Engineer: The target is the putative N-acetyltransferase YvbK from Gammaproteobacteria.

Target sequence: MQFIEVKSSQIPLDLLLEADPSEASISSYLSESWCFSALDNERILAACIVKPEPQNLAEIFNVSVYPELQGRGIGSQLLKSVLSQLPSKGITRVELGTGTFGYQLTYYQRLGFRVDSIIKDHFLLNYPEPIYENGIQHKDMLRLYAQI

Starting nanobody, numbered sequentially: QLQLQESGPGLVKPSETLSLTCTVSGGSVSSAGYIWGWIRQPPGKGLEWIGHINHLERTLYNPSLENRVTISVDTSKNQFSLKLSSVTAADTAVYYCARGNVSRAPDFGDRGYYRGQGTLVTVSS

This is the structural model for those sequences.
């Protein structure tokens, strides 16, 4: 399994939709982003979309693994590889947003991310339809960060 | 490369409406991942957030200004604008348009946003 940067056109949309249900959101951050993938025999199994921001900051917009491959450490290995590559691109701080519940909080914190702040009503204001997980509506977003 | 350019009158009379436009190049005001908004810096003071608009045309305004502020978008010109009504000398400031990531601080915070060069607006009779 290889962890490499690829062109955004090589990443299947159905993979990115696993982490972000909005195609409009995905298309807005794919441009000018670094796209990283986990490859096995030329098949993309996982993707991580990272966009540079001012002041040596990078935002992780999407970390996705196909459902049948989840829980095998592929996403964690990909994200570790991404974090090791970002300093050479001039990045000193990485940030991301996630929901206030779900497995993602533990996942990111095991990788060295810490909670920075909360964005109240993020999902209510910025998506046209309500987003539910396990019968609970997502409303607020947690901001996580890592220094690298 | 993203560029933001403020335009509008540099002088506004008291009680009138301050009107500014931000022209966007190297990006689209209709992009779902961004908020577009305005901040200002009165002489000798810190930055003050005015408000923003997102791709759904939903707005969020600084509560201290919300009764006087309208932010709107013109997708055909790739522009967004500020109107601030009933101005007084206290509204004299350098005004900046800005783009932020929709998943970051709605008032732009202190990092991770782009802003224009700014334009001075003086409120004076």
């Amino acid at each position: 399994m290889q962890f490499i940067e690829v062109k955004s056109s090589q990443i299947p949309l159905d993979l990115l939709l696993e982490a972000d249900p909005s195609e409009a959101s995905i298309s807005s951050y794919l441009s000018e982003s670094w796209c990283f993938s986990a490859l096995d025999n030329e098949r993309i199994l996982a993707a991580c979309i990272v966009k540079p921001e001012p002041q040596n900051l990078a935002e992780i917009f999407n970390v996705s693994v196909y459902p049948e491959l989840q829980g095998r450490g592929i996403g964690s290995q990909l994200l570790k590889s991404v974090l090791s590559q970002l300093p050479s691109k001039g990045i000193t701080r990485v940030e991301l947003g996630t929901g206030t519940f779900g497995y993602q909080l533990t996942y990111y914190q095991r990788l060295g991310f810490r909670v920075d702040s909360i964005i109240k009503d993020h999902f209510l204001l910025n998506y046209p339809e309500p987003i539910y997980e396990n019968g609970i509506q997502h409303k607020d977003m947690l901001r996580l960060y890592a220094q690298i | 490369q993203l560029q933001l350019q403020e335009s509008g009158p540099g002088l506004v009379k008291p009680s009138e409406t301050l009107s500014l436009t931000c022209t966007v190049s190297g990006g689209s005001v209709s992009s779902a991942g961004y908020i577009w908004g305005w901040i200002r810096q009165p002489p000798g003071k810190g930055l003050e957030w005015i408000g923003h608009i997102n791709h759904l045309e939903r707005t969020l305004y600084n509560p201290s200004l919300e009764n006087r502020v309208t932010i709107s978008v013109d997708t055909s010109k790739n522009q967004f604008s500020l109107k601030l009504s009933s101005v007084t000398a206290a509204d004299t400031a350098v005004y900046y348009c800005a783009r932020g990531n929709v998943s970051r601080a709605p008032d732009f915070g202190d990092r991770g946003y782009y802003r224009g060069q700014g334009t001075l607006v003086t409120v004076s009779s």

Analyst: All structures and binding changes here are computed predictions, not laboratory measurements.

Engineer: The first trial is L60R, in the binder's CDR2. The leucine has no consistent contact with the target. What does arginine do?

Analyst: It is computed to be neutral, so L60 stays. The arginine forms a salt bridge with target D121, hydrogen-bonds to the K120 backbone and lies against K120 and L125. Elsewhere, binder Y34 and N101 lose their contacts with target K51 and F61, which may offset the gain.

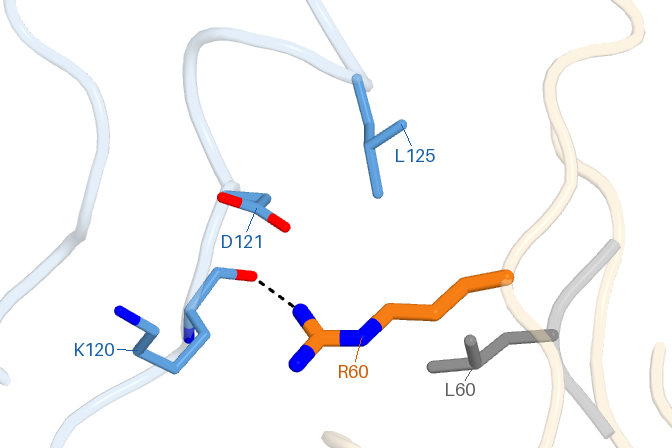
L60R, with the old side chain in gray, the new one in orange, and target K120, D121 and L125 in blue. Each close-up shows one of several predicted models, with close polar atoms joined by dashes; a bond that most other predictions lack is treated as absent in the text.

Engineer: Binder N54, also in CDR2, hydrogen-bonds to target N126 and the backbone of L125. How does N54D fare?

Analyst: The calculation strongly disfavors it, and N54 is kept. The variant has no reliably predicted placement on the target. Aspartate cannot donate a hydrogen bond as the amide can, and it may put a negative charge beside a backbone carbonyl.

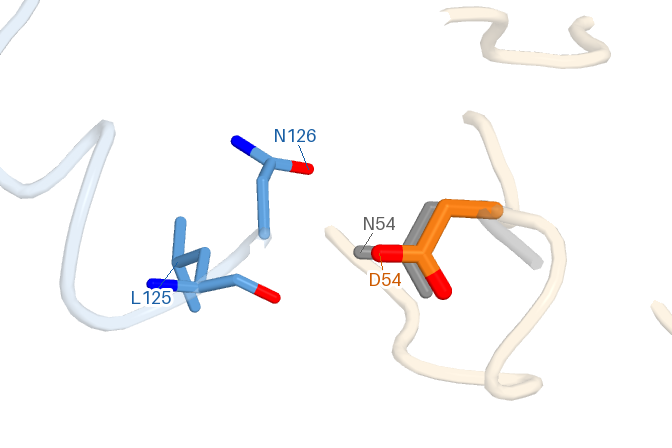
N54D laid onto the earlier design's pose, with target L125 and N126.

Engineer: In CDR3, N101 rests against target F61. What about N101M?

Analyst: Predicted binding hardly moves, and the substitution is not adopted. Methionine rests on the same ring, while binder P106 loses contact with target I119. A more hydrophobic side chain seems to add little here.

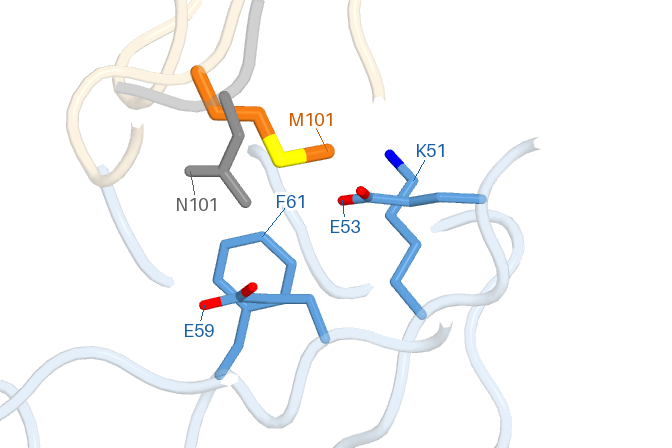
N101M with target K51, E53, E59 and F61.

Engineer: S103 in CDR3 hydrogen-bonds to target E59 and R143 and touches M141, and its backbone also bonds to R143. What happens with S103R?

Analyst: It is computed to be favorable and becomes the best design so far. The arginine makes a salt bridge with target E59, hydrogen-bonds to the I60 backbone and lies along F61 and M141, while the backbone bond to R143 survives. A long hydrocarbon stem with a charged tip probably suits this mixed hydrophobic and acidic site. That apparently outweighs the nearby positive charge of R143 and the lost contacts of binder N101 and Y114 with target F61 and P54.

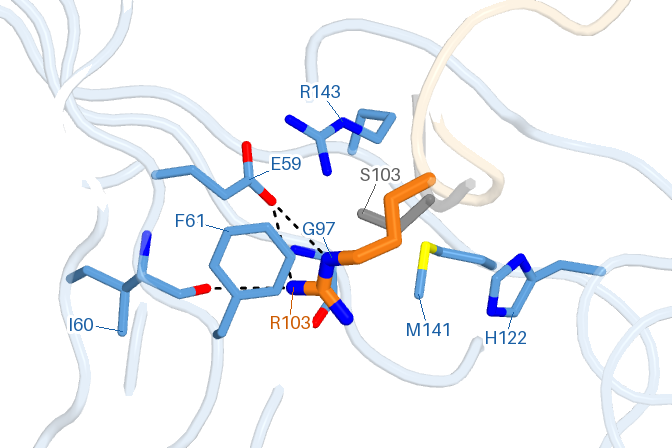
S103R among target E59, I60, F61, M141 and R143.

Engineer: With R103 in place, the next trial is L56H. This CDR2 leucine sits against target N126, Y127 and P128.

Analyst: That is computed to be highly unfavorable, so leucine remains. The predicted complex is too uncertain to read contacts from. A polar, flat ring may be a poor substitute for leucine's aliphatic surface.

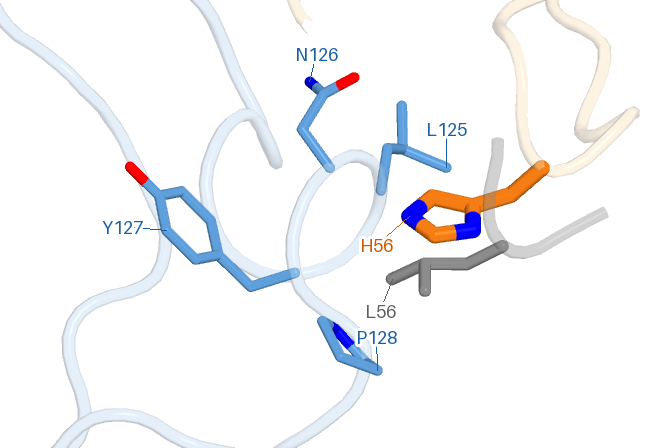
L56H beside target L125, N126, Y127 and P128.

Engineer: In the best design so far, G112 in CDR3 makes no stable contact with the target. What does G112S give?

Analyst: The calculation favors it, and it is carried forward with R103. Serine has no stable contact either. Its neighbor, binder R111, stops touching target L57 and is no longer near the like-charged R93. Reduced repulsion or a less flexible loop might help, but no direct contact explains the gain.

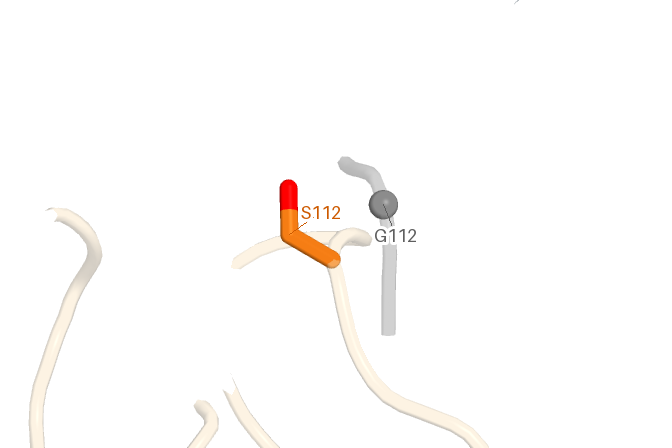
G112S, with no target residue close enough to be drawn.

Engineer: Back at binder L56, against target N126, Y127 and P128, how does L56I compare?

Analyst: The two come out about even in the calculation, so L56 stays. Isoleucine touches only P128, and binder R58 loses its hydrogen bond to the target L125 backbone. An aliphatic side chain of the same size seems to be tolerated despite those losses.

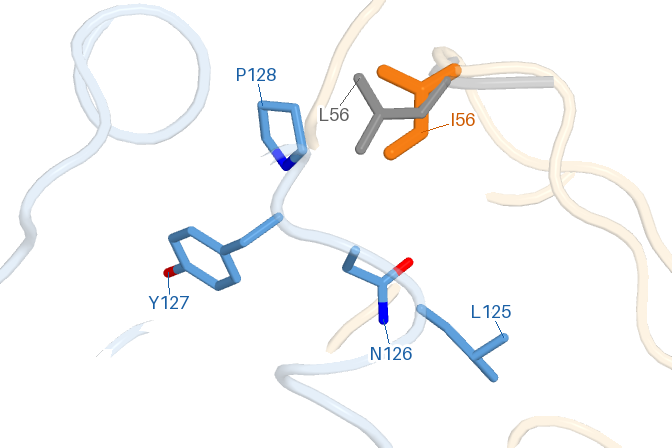
L56I with target L125, N126, Y127 and P128.

Engineer: Binder R103 pairs with target E59, bonds to the I60 backbone and lies on F61 and M141, close to R143. What if R103S restores the serine, now that S112 is present?

Analyst: The reversal is disfavored by the calculation, and R103 is retained. Serine touches M141 and bonds through its backbone to R143, but the E59, I60 and F61 contacts disappear. This supports the idea that arginine's reach and charge matter here.

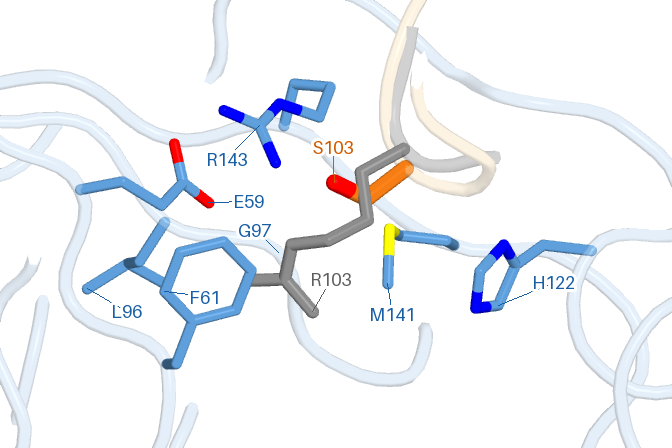
R103S among target E59, F61, M141 and R143.

Engineer: Next in CDR3, R104 forms salt bridges with target E59 and E95, near the positive R143. What comes of R104K?

Analyst: No real change is computed, so arginine stays. Lysine keeps both salt bridges, adds one to target E53 and is still close to R143. This acidic patch appears to accept either positive side chain.

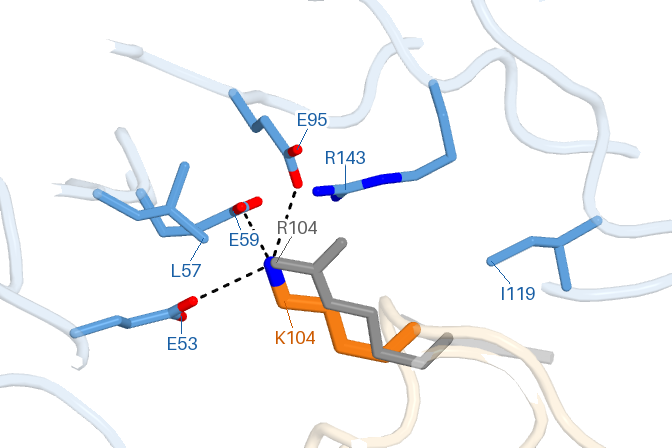
R104K with target E53, E59, E95 and R143.

Engineer: R58 in CDR2 hydrogen-bonds to the target backbone at L124, L125 and Y127, and leans on L125. How about R58M?

Analyst: It is computed to be unfavorable and is dropped. Methionine still leans on L125 but makes none of the hydrogen bonds. The likely loss is arginine's guanidinium group, which can donate to several backbone carbonyls where this target helix ends.

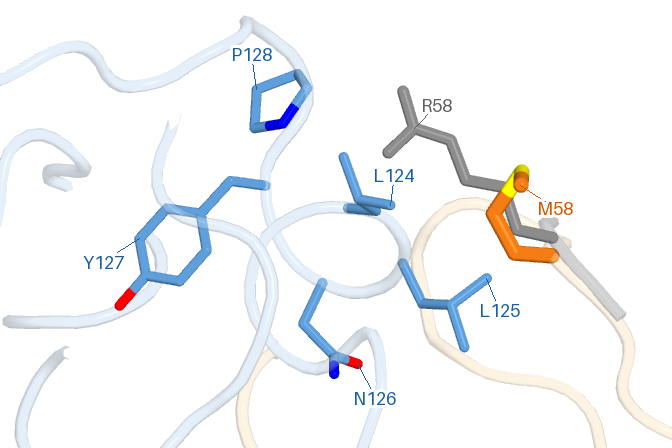
R58M beside target L124, L125, Y127 and P128.

Engineer: N54F replaces the binder asparagine that bonds to target N126 and the L125 backbone. What is the result?

Analyst: It is heavily disfavored by the calculation, leaving N54 in place. No trustworthy binding arrangement emerges. Phenylalanine is bulky and cannot make those bonds. Since the similarly sized aspartate also fares badly, the amide's hydrogen bonding is probably what counts.

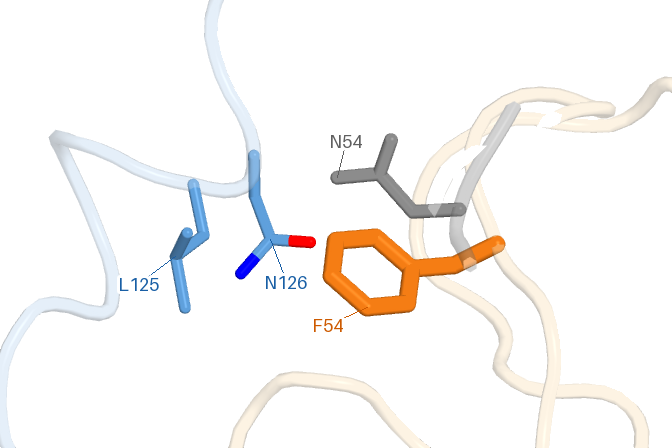
N54F with target L125 and N126.

Engineer: And R58S, at the binder arginine that reaches the backbone of target L124, L125 and Y127?

Analyst: The calculation disfavors it, so R58 stays. Serine touches L125 and bonds to its backbone, but no longer engages L124 or Y127. Taken with methionine, this suggests that neither length nor a small polar group alone replaces arginine's spread of hydrogen bonds.

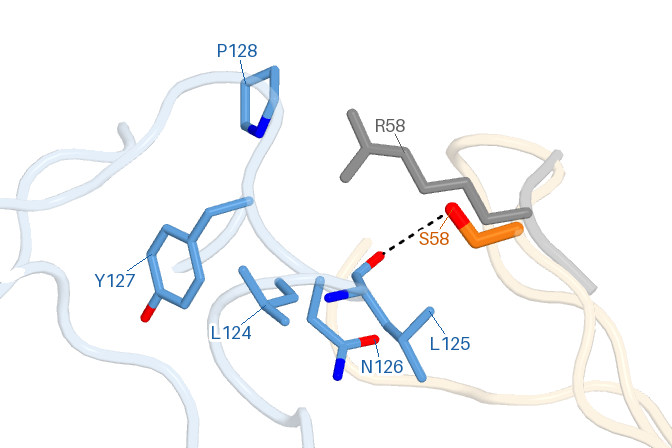
R58S beside target L124, L125, Y127 and P128.

Engineer: P106 in CDR3 sits against target I119. What does P106R do?

Analyst: Its computed effect is negligible, and proline is kept. Arginine gives up the I119 contact for a salt bridge with target D121. That may be an even trade, as salt bridges exposed to water often contribute little.

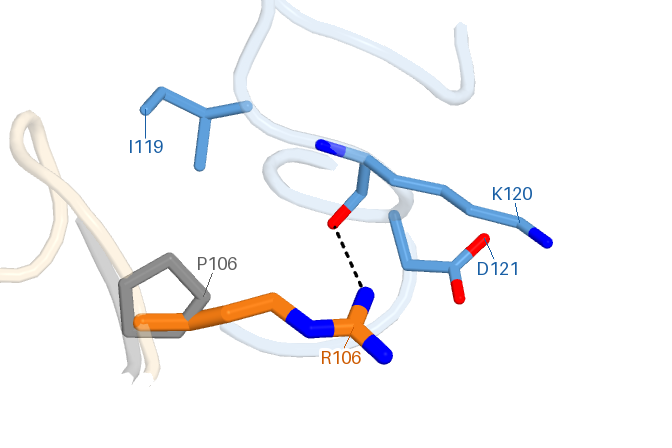
P106R with target I119, K120 and D121.

Engineer: R111 in CDR3 has no persistent target contact in the best design so far. How does R111Q turn out?

Analyst: It is neither favored nor disfavored, so R111 remains. Glutamine also finds no lasting partner, which suggests that this side chain now matters little to predicted binding.

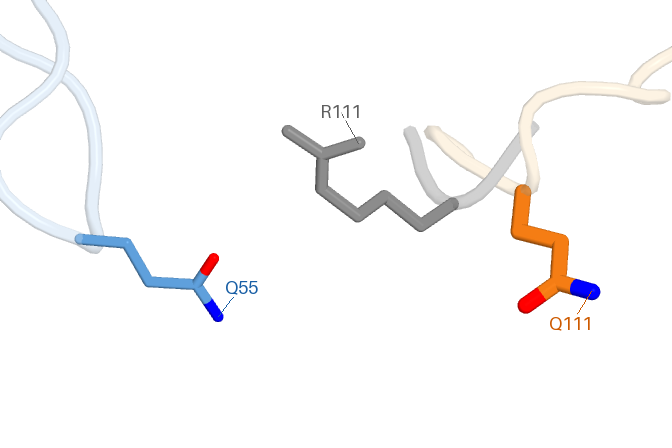
R111Q with target Q55.

Engineer: L56Y puts tyrosine where the binder's leucine meets target N126, Y127 and P128. What is predicted?

Analyst: Tyrosine is computed to be unfavorable and is not carried forward. It touches the same residues, so the contacts alone do not explain the drop. With histidine disfavored and isoleucine tolerated, the site seems to prefer an aliphatic shape to a ring.

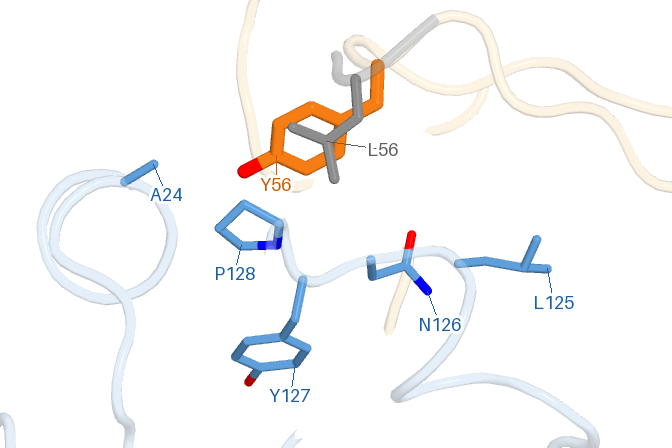
L56Y with target A24, N126, Y127 and P128.

Engineer: V102 in CDR3 lies against target H122 and N126, and its backbone hydrogen-bonds to H122. What about V102P?

Analyst: This substitution is favored by the calculation and is kept. Proline only grazes target I119, H122 and N126. The H122 hydrogen bond is gone, as is the bond from binder R103 to the target I60 backbone, so contacts do not account for the gain. Proline may hold the loop in a shape that suits binder R103 and R104.

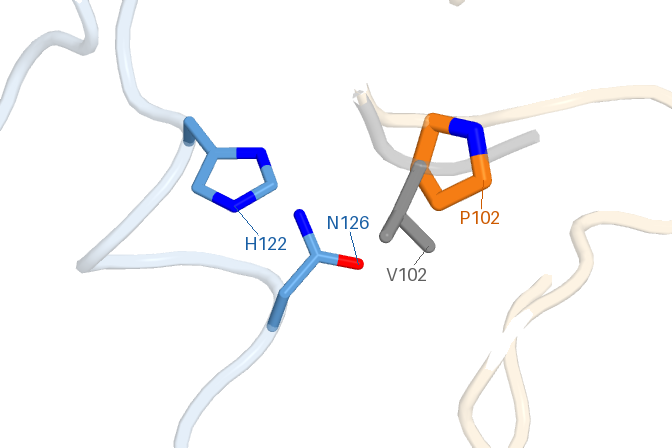
V102P beside target H122 and N126.

Engineer: Which design is best overall?

Analyst: The one carrying V102P/S103R/G112S, which is computed to be far more favorable than the start and has a confidently predicted interface.

Its sequence: QLQLQESGPGLVKPSETLSLTCTVSGGSVSSAGYIWGWIRQPPGKGLEWIGHINHLERTLYNPSLENRVTISVDTSKNQFSLKLSSVTAADTAVYYCARGNPRRAPDFGDRSYYRGQGTLVTVSS

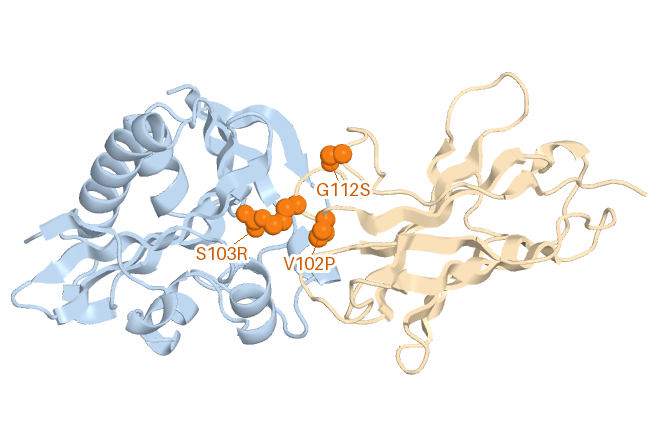
The whole final complex, with the target in pale blue, the binder in pale orange and the side chains that differ from the start as orange spheres.

Engineer: What does this target want from a binder?

Analyst: The predictions favor two main anchors. In the first, CDR2 grips the target from L124 to P128, largely through its backbone. That calls for an amide at binder position 54, a medium-sized aliphatic side chain at 56 and arginine at 58.

In the second, CDR3 brings positive charge to target E59 and E95. Arginine is preferred to serine at binder position 103, where it also covers target F61 and M141, and either arginine or lysine serves at 104. Binder A32 and P106 add contacts with target A24 and I119. Proline at 102 and serine at 112 are favored with little or no direct contact, possibly through loop shape.

The predictions argue against aspartate or phenylalanine at 54, histidine or tyrosine at 56, and methionine or serine at 58. Extra salt bridges from binder positions 60, 104 or 106 bring no computed gain, so a new contact should not be assumed to improve a design.